Mutating a nanobody against a bacterial macro domain

Our target was a macro domain-containing protein from the Terrabacteria group, and the binder was a nanobody of 119 residues. Every structure and every verdict on binding in this talk was computed, and nothing was measured at the bench. Residues are numbered straight along each chain, not by an antibody scheme.

The target sequence: MVQPAIPIDGQVGVRFGRTMVVTSHADVFNHQVEAIVCPANRRGVMGAGIAGTLRLAGGIEIEREAMALAPLTIGTAIVTTSGSLSGRGVRCIIHAIVSDALGAPTRKDIVAHATASALEQADRQRVRSVLIPRLGSGLGPGRLPGTTVTEVMLEEIIAHLRRFRSRIDTIVLHQPDRRESEFVREALEEARRLFWEVRD

The starting nanobody: EVQLLESGGGLVQPGGSLRLSCAASGRTPGYYSRAWFRQAPGKERELVSEIFLGDIIYYADSVKGRFTISRDNSKNTLYLQMNSLKPEDTAVYYCNAAGLSGHGAKKYWGQGTLVTVSS

Modelled complex:
């Protein structure tokens, strides 16, 4: 089996216009996506978590490109090449800056701005699919609770899709395990009722 | 619990301006989307403008370029600057805050403030 299907337990995902938003706890590299969002710090150092995984799999060039643009602005997103991950169809890495340094604290408003900026970058790059991990619930004493991060990110994703004519066909919300993935699925359905259907 | 209180409505001539305010009290609404809706007599309530925590802003086509939404988080207050007002803008304007909270969605509405645009 070359690639896994979108994880489905009776639900494929939630549609917002042309965009399907899905949740997944499969290995990050078991998704066919054209961009991967990377949680980042002001220095562009990819030392741990999914950032470390991306550097190992894609190569140090990704980190060197991000560091060359430092100091990076918290609440924004920048784009680098994907290194060796281009062989998997990943055209770029989108670095969403959520902290001053590895393990440093973040805030809900920073996560919101970084999420909005990452989606803007995805549309500027004209990718049709993007994988987004939780931004700001990683390691260290400054992390936000996973449920808090999820709620903030979902609201910003829906805001982006309502405001702009996005060309993204698929957004994969990547989670560490099945329980977190199921929480996101439920939250997505509520968010559509709350923020999307209001336009009708 | 969050309570929303609108102010700033009134009677204005076509082409005039008004600024609506919505003060929030209670639980901090800074993590909720903040929006203005309006309802004209005999019509359904419609979304006018919305601002999210990441500063993504939506405007209905009928108000683009004339209305500006903003907020002051230090005062927990949402604003709607309405310029170049038209008779079609006559409505009761409602403040709305909405957001996810654990396993549910929460919505809060103000009581509304009347805007009348008439010569």
């Amino acid at each position: 089996m070359v690639q896994p299907a979108i994880p489905i337990d009776g639900q494929v995902g939630v549609r917002f216009g042309r965009t399907m938003v899905v949740t997944s706890h499969a290995d990050v590299f078991n998704h066919q996506v054209e961009a991967i969002v990377c949680p980042a710090n002001r220095r562009g150092v990819m030392g741990a978590g999914i950032a470390g995984t991306l550097r190992l799999a894609g190569g140090i060039e990704i980190e060197r490109e991000a560091m060359a643009l430092a100091p990076l602005t918290i609440g924004t997103a920048i784009v680098t090449t994907s290194g060796s991950l281009s062989g998997r169809g990943v055209r770029c890495i989108i670095h969403a800056i959520v902290s001053d340094a590895l393990g440093a604290p973040t805030r809900k408003d920073i996560v919101a701005h970084a999420t909005a900026s990452a989606l803007e970058q995805a549309d500027r790059q004209r990718v049709r699919s993007v994988l987004i991990p939780r931004l700001g619930s990683g390691l260290g004493p400054g992390r936000l609770p996973g449920t808090t991060v999820t709620e903030v990110m979902l609201e910003e994703i829906i805001a982006h899709l309502r405001r702009f004519r996005s060309r993204i066909d698929t957004i994969v919300l990547h989670q560490p395990d099945r329980r977190e993935s199921e929480f996101v699925r439920e939250a997505l359905e509520e968010a559509r009722r709350l923020f999307w259907e209001v336009r009708d | 619990e969050v309570q929303l209180l609108e102010s700033g409505g009134g009677l204005v001539q076509p082409g005039g301006s008004l600024r609506l305010s919505c003060a929030a009290s209670g639980r901090t609404p800074g993590y909720y989307s903040r929006a203005w809706f309006r309802q004209a007599p005999g019509k359904e309530r419609e979304l006018v403008s919305e601002i999210f925590l990441g500063d993504i802003i939506y405007y209905a086509d009928s108000v683009k370029g004339r209305f500006t939404i903003s907020r002051d988080n230090s005062k927990n207050t949402l604003y709607l600057q309405m310029n170049s007002l038209k008779p079609e803008d006559t409505a009761v304007y409602y403040c709305n805050a909405a957001g996810l909270s654990g396993h549910g969605a929460k919505k809060y509405w103000g009581q509304g403030t009347l805007v009348t645009v008439s010569s």

The modelled site was mostly helical. It mixed greasy target residues, such as A112, A116, A159, L194 and F195, with charged ones, such as K108, E151, E155, R162 and R163. In the starting model, CDR2 of the binder did much of the work. F52, L53 and I56 packed against the helices, E50 formed a salt bridge with target R162, and D55 hydrogen-bonded to target H113. From CDR3, L100 sat among E151, L154, E155, E190 and A191, while A98 rested on L194 and F195. Each trial changed the parent sequence, meaning the best design so far, and a mutation was carried forward only if the variant was ranked better.

The first trial combined A98→E and A105→M, both in CDR3. Carrying this pair, the binder was predicted to attach to the target much less firmly, so the parent sequence stayed as it was. A98 had packed on target L194 and F195, and A105 on L194. The model gave no reliable placement for the variant, so its new contacts can't be read. One plausible problem is the glutamate, which would put a charge against a greasy patch, though the pair was never split.

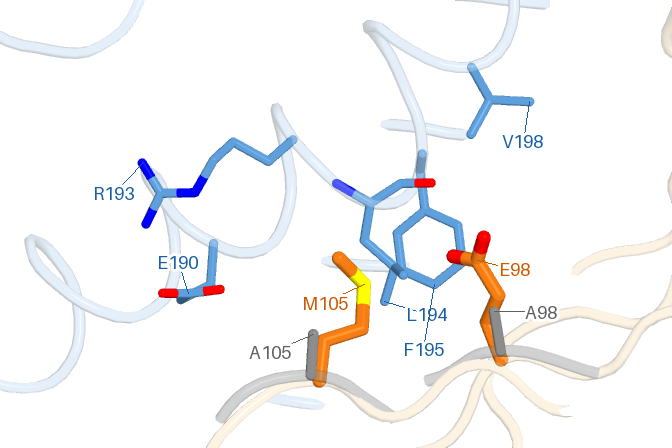
Parent side chains in gray and the new A98→E and A105→M side chains in orange, laid onto the parent pose, with target residues E190, R193, L194, F195 and V198 in blue. Throughout, dashed lines are the polar contacts of just the one model drawn; some don't hold up in repeat predictions, and the text doesn't count them.

Next came Y58→F in CDR2 with A98→L in CDR3. The double variant was predicted to lose a great deal of affinity for the target, and neither mutation was kept. Y58 had only grazed target R162, R163 and R199, while A98 lay on L194 and F195. Again no dependable pose emerged. Leucine is greasy like alanine, so polarity is not the obvious objection here; its extra bulk may be, if space beside L194 and F195 was tight.

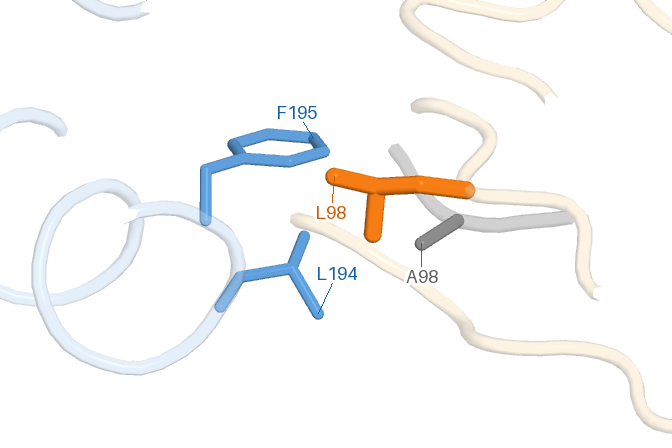
The A98→L mutation laid onto the parent pose, beside target L194 and F195.

The third trial paired D55→Q in CDR2 with S101→K in CDR3. Against the parent sequence, the pair likely lost on binding, and by a wide predicted margin. D55 had both hydrogen-bonded to and packed against target H113; S101 made only slight contact with E151. Glutamine is polar but carries no charge, so losing the aspartate's negative charge beside the histidine may have hurt. With no trustworthy pose, that remains a guess.

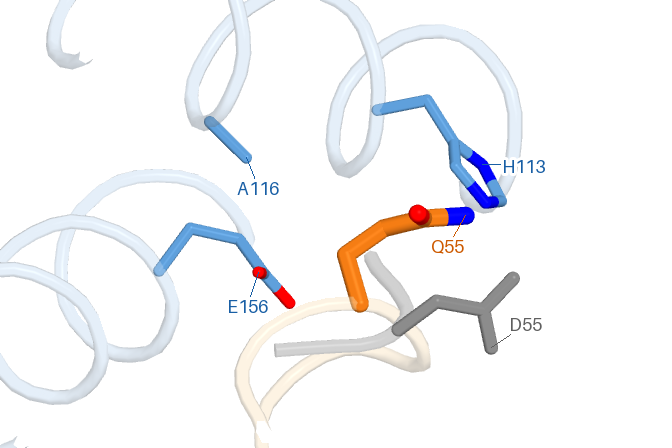
The D55→Q mutation laid onto the parent pose, near target H113, A116 and E156.

We then looked at I56→F and Y58→F, both in CDR2. On the matter of this pair, predicted binding suffered badly, and the parent sequence was retained. I56 had been buried among target A116, A159, H160 and R163, whereas Y58 touched its arginine neighbours only lightly. The variant could not be placed with confidence. Phenylalanine is larger than isoleucine and flat, so it may have fitted poorly where I56 had been snug.

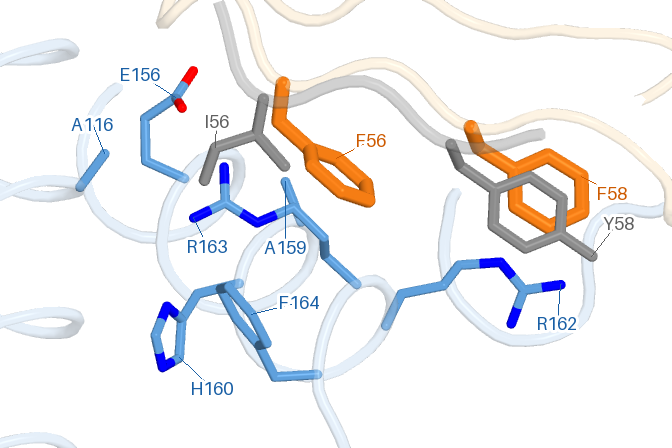
The I56→F and Y58→F mutations, with target A116, E156, A159, H160, R162, R163 and F164.

The fifth trial brought G54→S in CDR2 together with L100→S in CDR3. Carrying both serines, the binder was expected to attach far less firmly, and the parent sequence went on unchanged. The backbone of G54 had hydrogen-bonded to target E156. L100 had packed on E151, L154, E155, E190 and A191, with a backbone hydrogen bond to E155 as well. No clear binding pose came back. Serine is small and polar, so it could not replace leucine's greasy surface, which is a likely part of the loss.

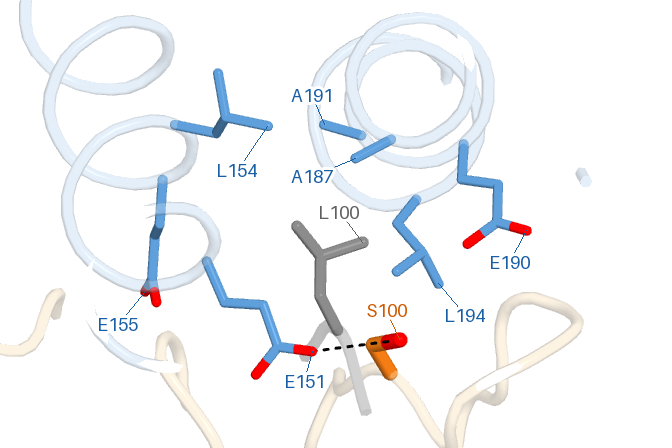
The L100→S mutation, with target E151, L154, E155, A187, E190, A191 and L194.

G54 came up again, this time as G54→V, alongside Y58→S. This variant was predicted to lose much of its affinity for the target, so nothing was carried forward. The old contacts were the G54 backbone hydrogen bond to target E156 and the light touch of Y58 on R162, R163 and R199. The model was unsure where the variant would sit. Valine adds a branched side chain where glycine had none, and crowding against the helix is a reasonable suspicion.

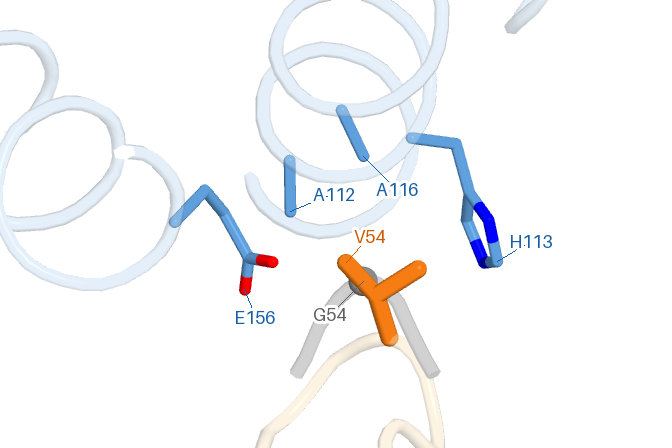
The G54→V mutation, with target A112, H113, A116 and E156.

The next pair was H103→R and K107→Q, both in CDR3. Against the parent sequence, it likely won on binding, a plain predicted gain, and both mutations joined the parent. H103 had made no lasting contact with the target. R103 packed on target F183 and E186 and formed a salt bridge with E186, an attraction of opposite charges that probably helped. Q107 still packed on L194, as K107 had. Elsewhere, F37 moved its packing from V198 to R199, N96 gained a hydrogen bond to R199, and A105 added contact with E190. The two mutations were not tested apart.

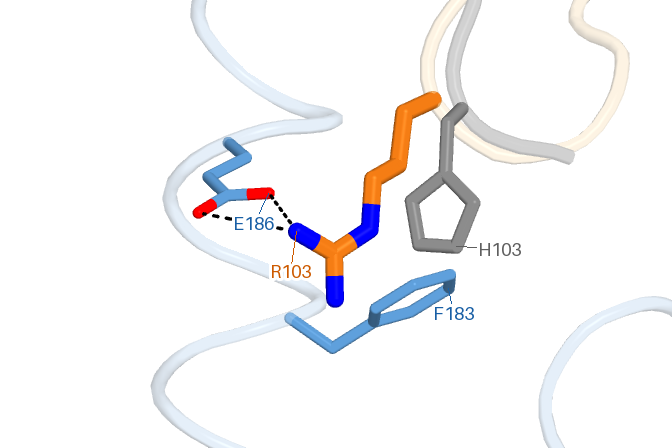
The H103→R mutation, with target F183 and E186.

From that new parent sequence, trial eight took three CDR3 mutations: S101→R, G102→R and G104→N. On the matter of this trio, predicted binding suffered severely, and all three were dropped. Of these positions, only G102 had a firm contact, a backbone hydrogen bond to target E151; S101 and G104 merely skimmed E151 and E190. No believable pose was found. The arginines have charge to offer nearby glutamates, so charge alone does not explain the result; three larger side chains in a tight loop may have been too much.

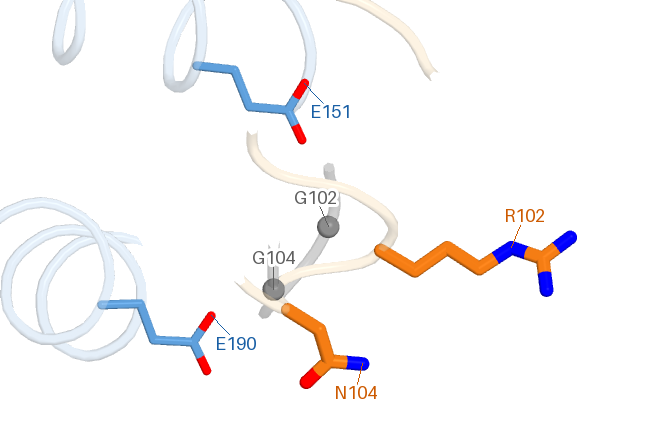
The G102→R and G104→N mutations, with target E151 and E190.

Trial nine changed N96→E, R103→K and A105→K. Carrying these, the binder was predicted to attach with about equal firmness, and the parent sequence stayed. E96 exchanged a hydrogen bond to target R199 for a salt bridge with it. K103, however, lost R103's contacts with F183 and E186, and K105 lost A105's packing on E190 and L194. L100 picked up F195, while the G102 backbone bond to E151 disappeared. The new salt bridge may have offset some of these losses, but the trio can't tell us how much.

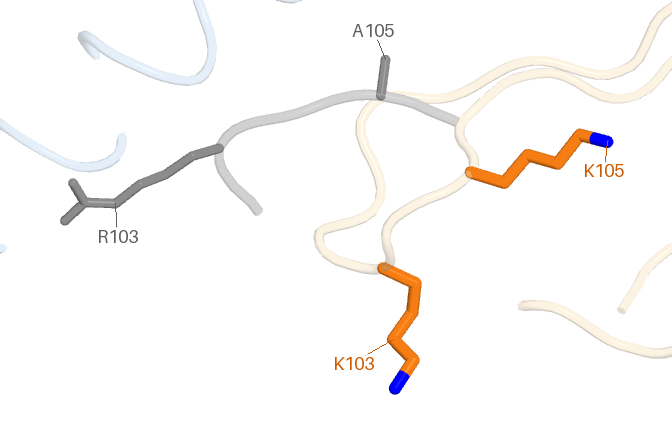
The R103→K and A105→K mutations, with the parent binder laid onto the new pose and no target residue close enough to be drawn.

Trial ten spread its mutations across all three CDRs: Y31→G, Y58→I and G99→T. This variant was predicted to gain affinity for the target, again plainly, and all three mutations were carried forward. G31 gave up most of Y31's packing on target K108. In return, I58 packed on R162 and R163, where Y58 had scarcely touched R162, and T99 hydrogen-bonded to E155, where G99 had made only passing contact. Those two new contacts probably outweighed the lost one, though no variant isolated them.

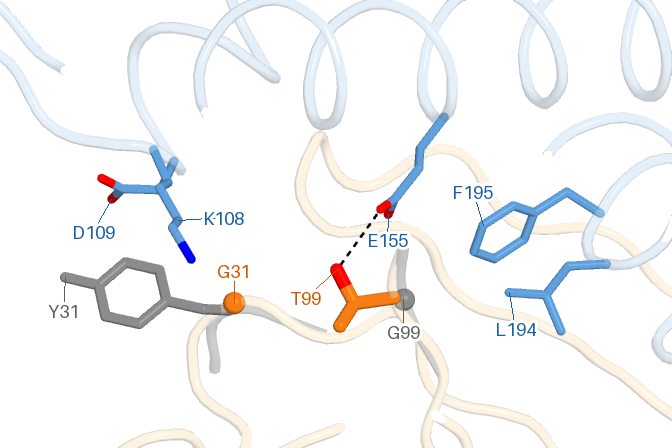
The Y31→G and G99→T mutations, with target K108, D109, E155, L194 and F195.

With the parent updated, D55→T, A98→N and L100→R were tried together. Against the parent sequence, they likely lost on binding, heavily so by prediction, and were discarded. They replaced D55 at target H113, A98 at L194 and F195, and L100 in its largely greasy setting around L154 and A191. The model offered no settled pose. All three mutations moved away from what had been working: a negative charge at 55 and greasy side chains at 98 and 100.

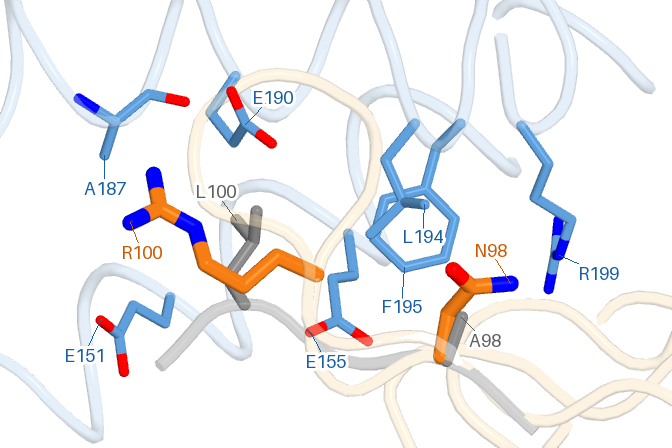
The A98→N and L100→R mutations laid onto the parent pose, with target E151, E155, A187, E190, L194, F195 and R199.

Trial twelve was D55→Y, N96→P and T99→L. On the matter of this trio, predicted binding suffered greatly, and the parent sequence was left alone. D55 had held H113, N96 had hydrogen-bonded to and packed on target R199, and T99 had hydrogen-bonded to E155. The variant's own contacts could not be trusted. Neither proline nor leucine has a polar side chain to stand in for N96 or T99, which may account for some of the loss.

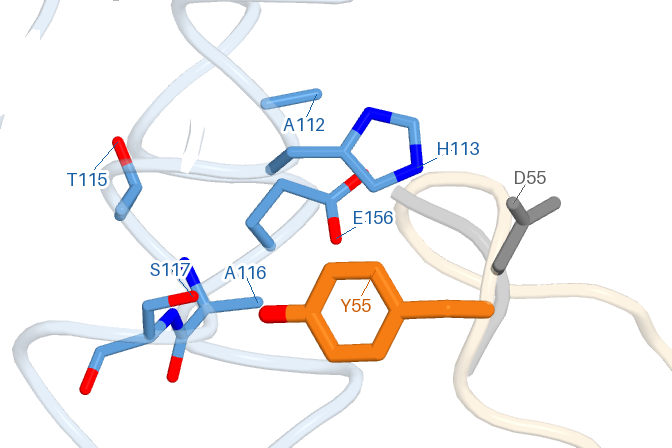
The D55→Y mutation laid onto the parent pose, with target A112, H113, T115, A116, S117 and E156.

Then came G54→A, T99→P and G102→R. Carrying them, the binder was predicted to attach much less firmly, so none was adopted. This time the pose was readable. A54 kept the backbone hydrogen bond to target E156 and even packed on A112, H113 and E156. P99, though, lost the hydrogen bond to E155, and R102 gave up the backbone bond to E151 for packing on F183. I56 also lost A116, while S33 gained a backbone bond to E155. The lost hydrogen bonds may have mattered, but these contacts don't fully explain so large a drop.

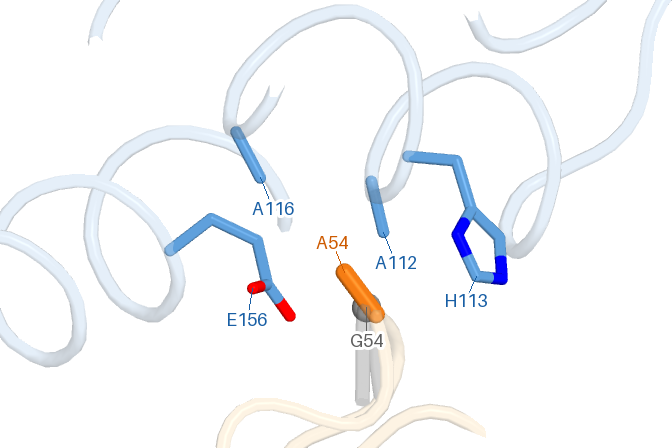
The G54→A mutation, with target A112, H113, A116 and E156.

Trial fourteen tested F52→Y, L53→P and G104→Y. The variant was predicted to lose affinity for the target by a large margin, and the parent sequence stood. F52 had packed on target A159 and F195. L53 had packed on K108, D109 and A112 and made a backbone hydrogen bond to E156. No firm pose appeared. Proline is smaller and stiffer than leucine, so it was probably a poor stand-in at 53, but the other two changes could have contributed.

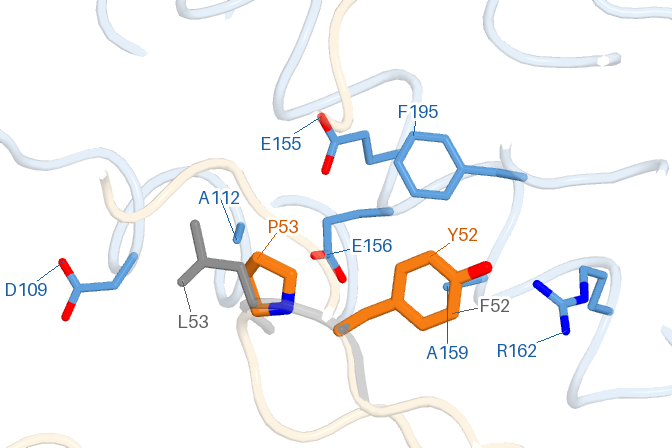
The F52→Y and L53→P mutations laid onto the parent pose, with target D109, A112, E155, E156, A159, R162 and F195.

Trial fifteen combined I57→Y, N96→L and L100→P. Against the parent sequence, this trio likely lost on binding, once more by a wide predicted margin, and was set aside. I57 had made a backbone hydrogen bond to target R163, N96 had held R199, and L100 had filled its place among E151, L154, E155, E190 and A191. The model could not settle the variant on the target. Leucine at 96 cannot hydrogen-bond through its side chain, and proline at 100 offers less greasy surface, so both swaps plausibly cost something.

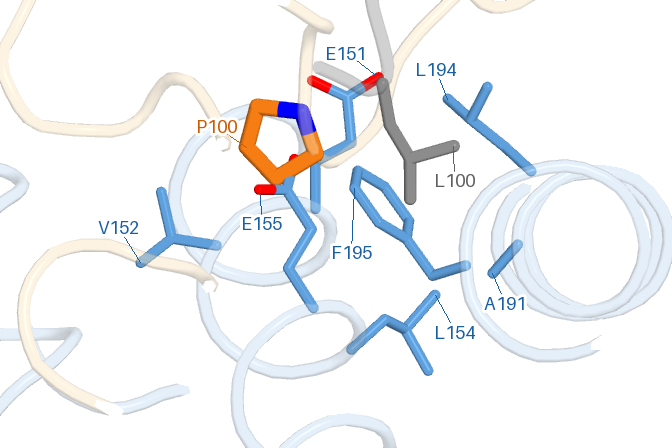
The L100→P mutation laid onto the parent pose, with target E151, V152, L154, E155, A191, L194 and F195.

That closed the series. The best design was the parent sequence from trial ten, carrying Y31→G, Y58→I, G99→T, H103→R and K107→Q. It was predicted to bind far better than the starting nanobody.

The final nanobody: EVQLLESGGGLVQPGGSLRLSCAASGRTPGGYSRAWFRQAPGKERELVSEIFLGDIIIYADSVKGRFTISRDNSKNTLYLQMNSLKPEDTAVYYCNAATLSGRGAKQYWGQGTLVTVSS

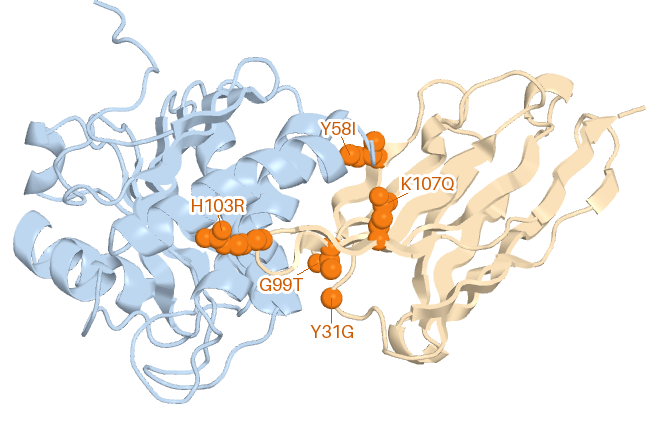
The whole final complex, with the target in pale blue, the binder in pale orange, and the side chains that differ from the start as orange spheres.

So what does this target want from a binder? Every trial mixed at least two mutations, so these are leanings in the predictions, not proofs. In CDR2, they favor greasy side chains at F52, L53 and I56 against the helices, and an aspartate at D55 facing target H113; glutamine, threonine and tyrosine there all came in losing combinations. They also favor glycine at G54, since serine, valine and alanine each appeared in a losing set, although alanine kept the backbone bond. At 58, isoleucine came with a gain, while phenylalanine and serine did not.

In CDR3, the predictions favor a small, greasy residue at A98 and a leucine at L100, where serine, arginine and proline all sat in losing variants. They favor a side chain at 96 that can engage target R199, whether asparagine or perhaps glutamate, and threonine at 99, within reach of E155. Arginine at 103 suits the negative charge of E186. The things to avoid, on this evidence, are charge or extra bulk at 98, polar replacements at 100, and large side chains at G102 and G104.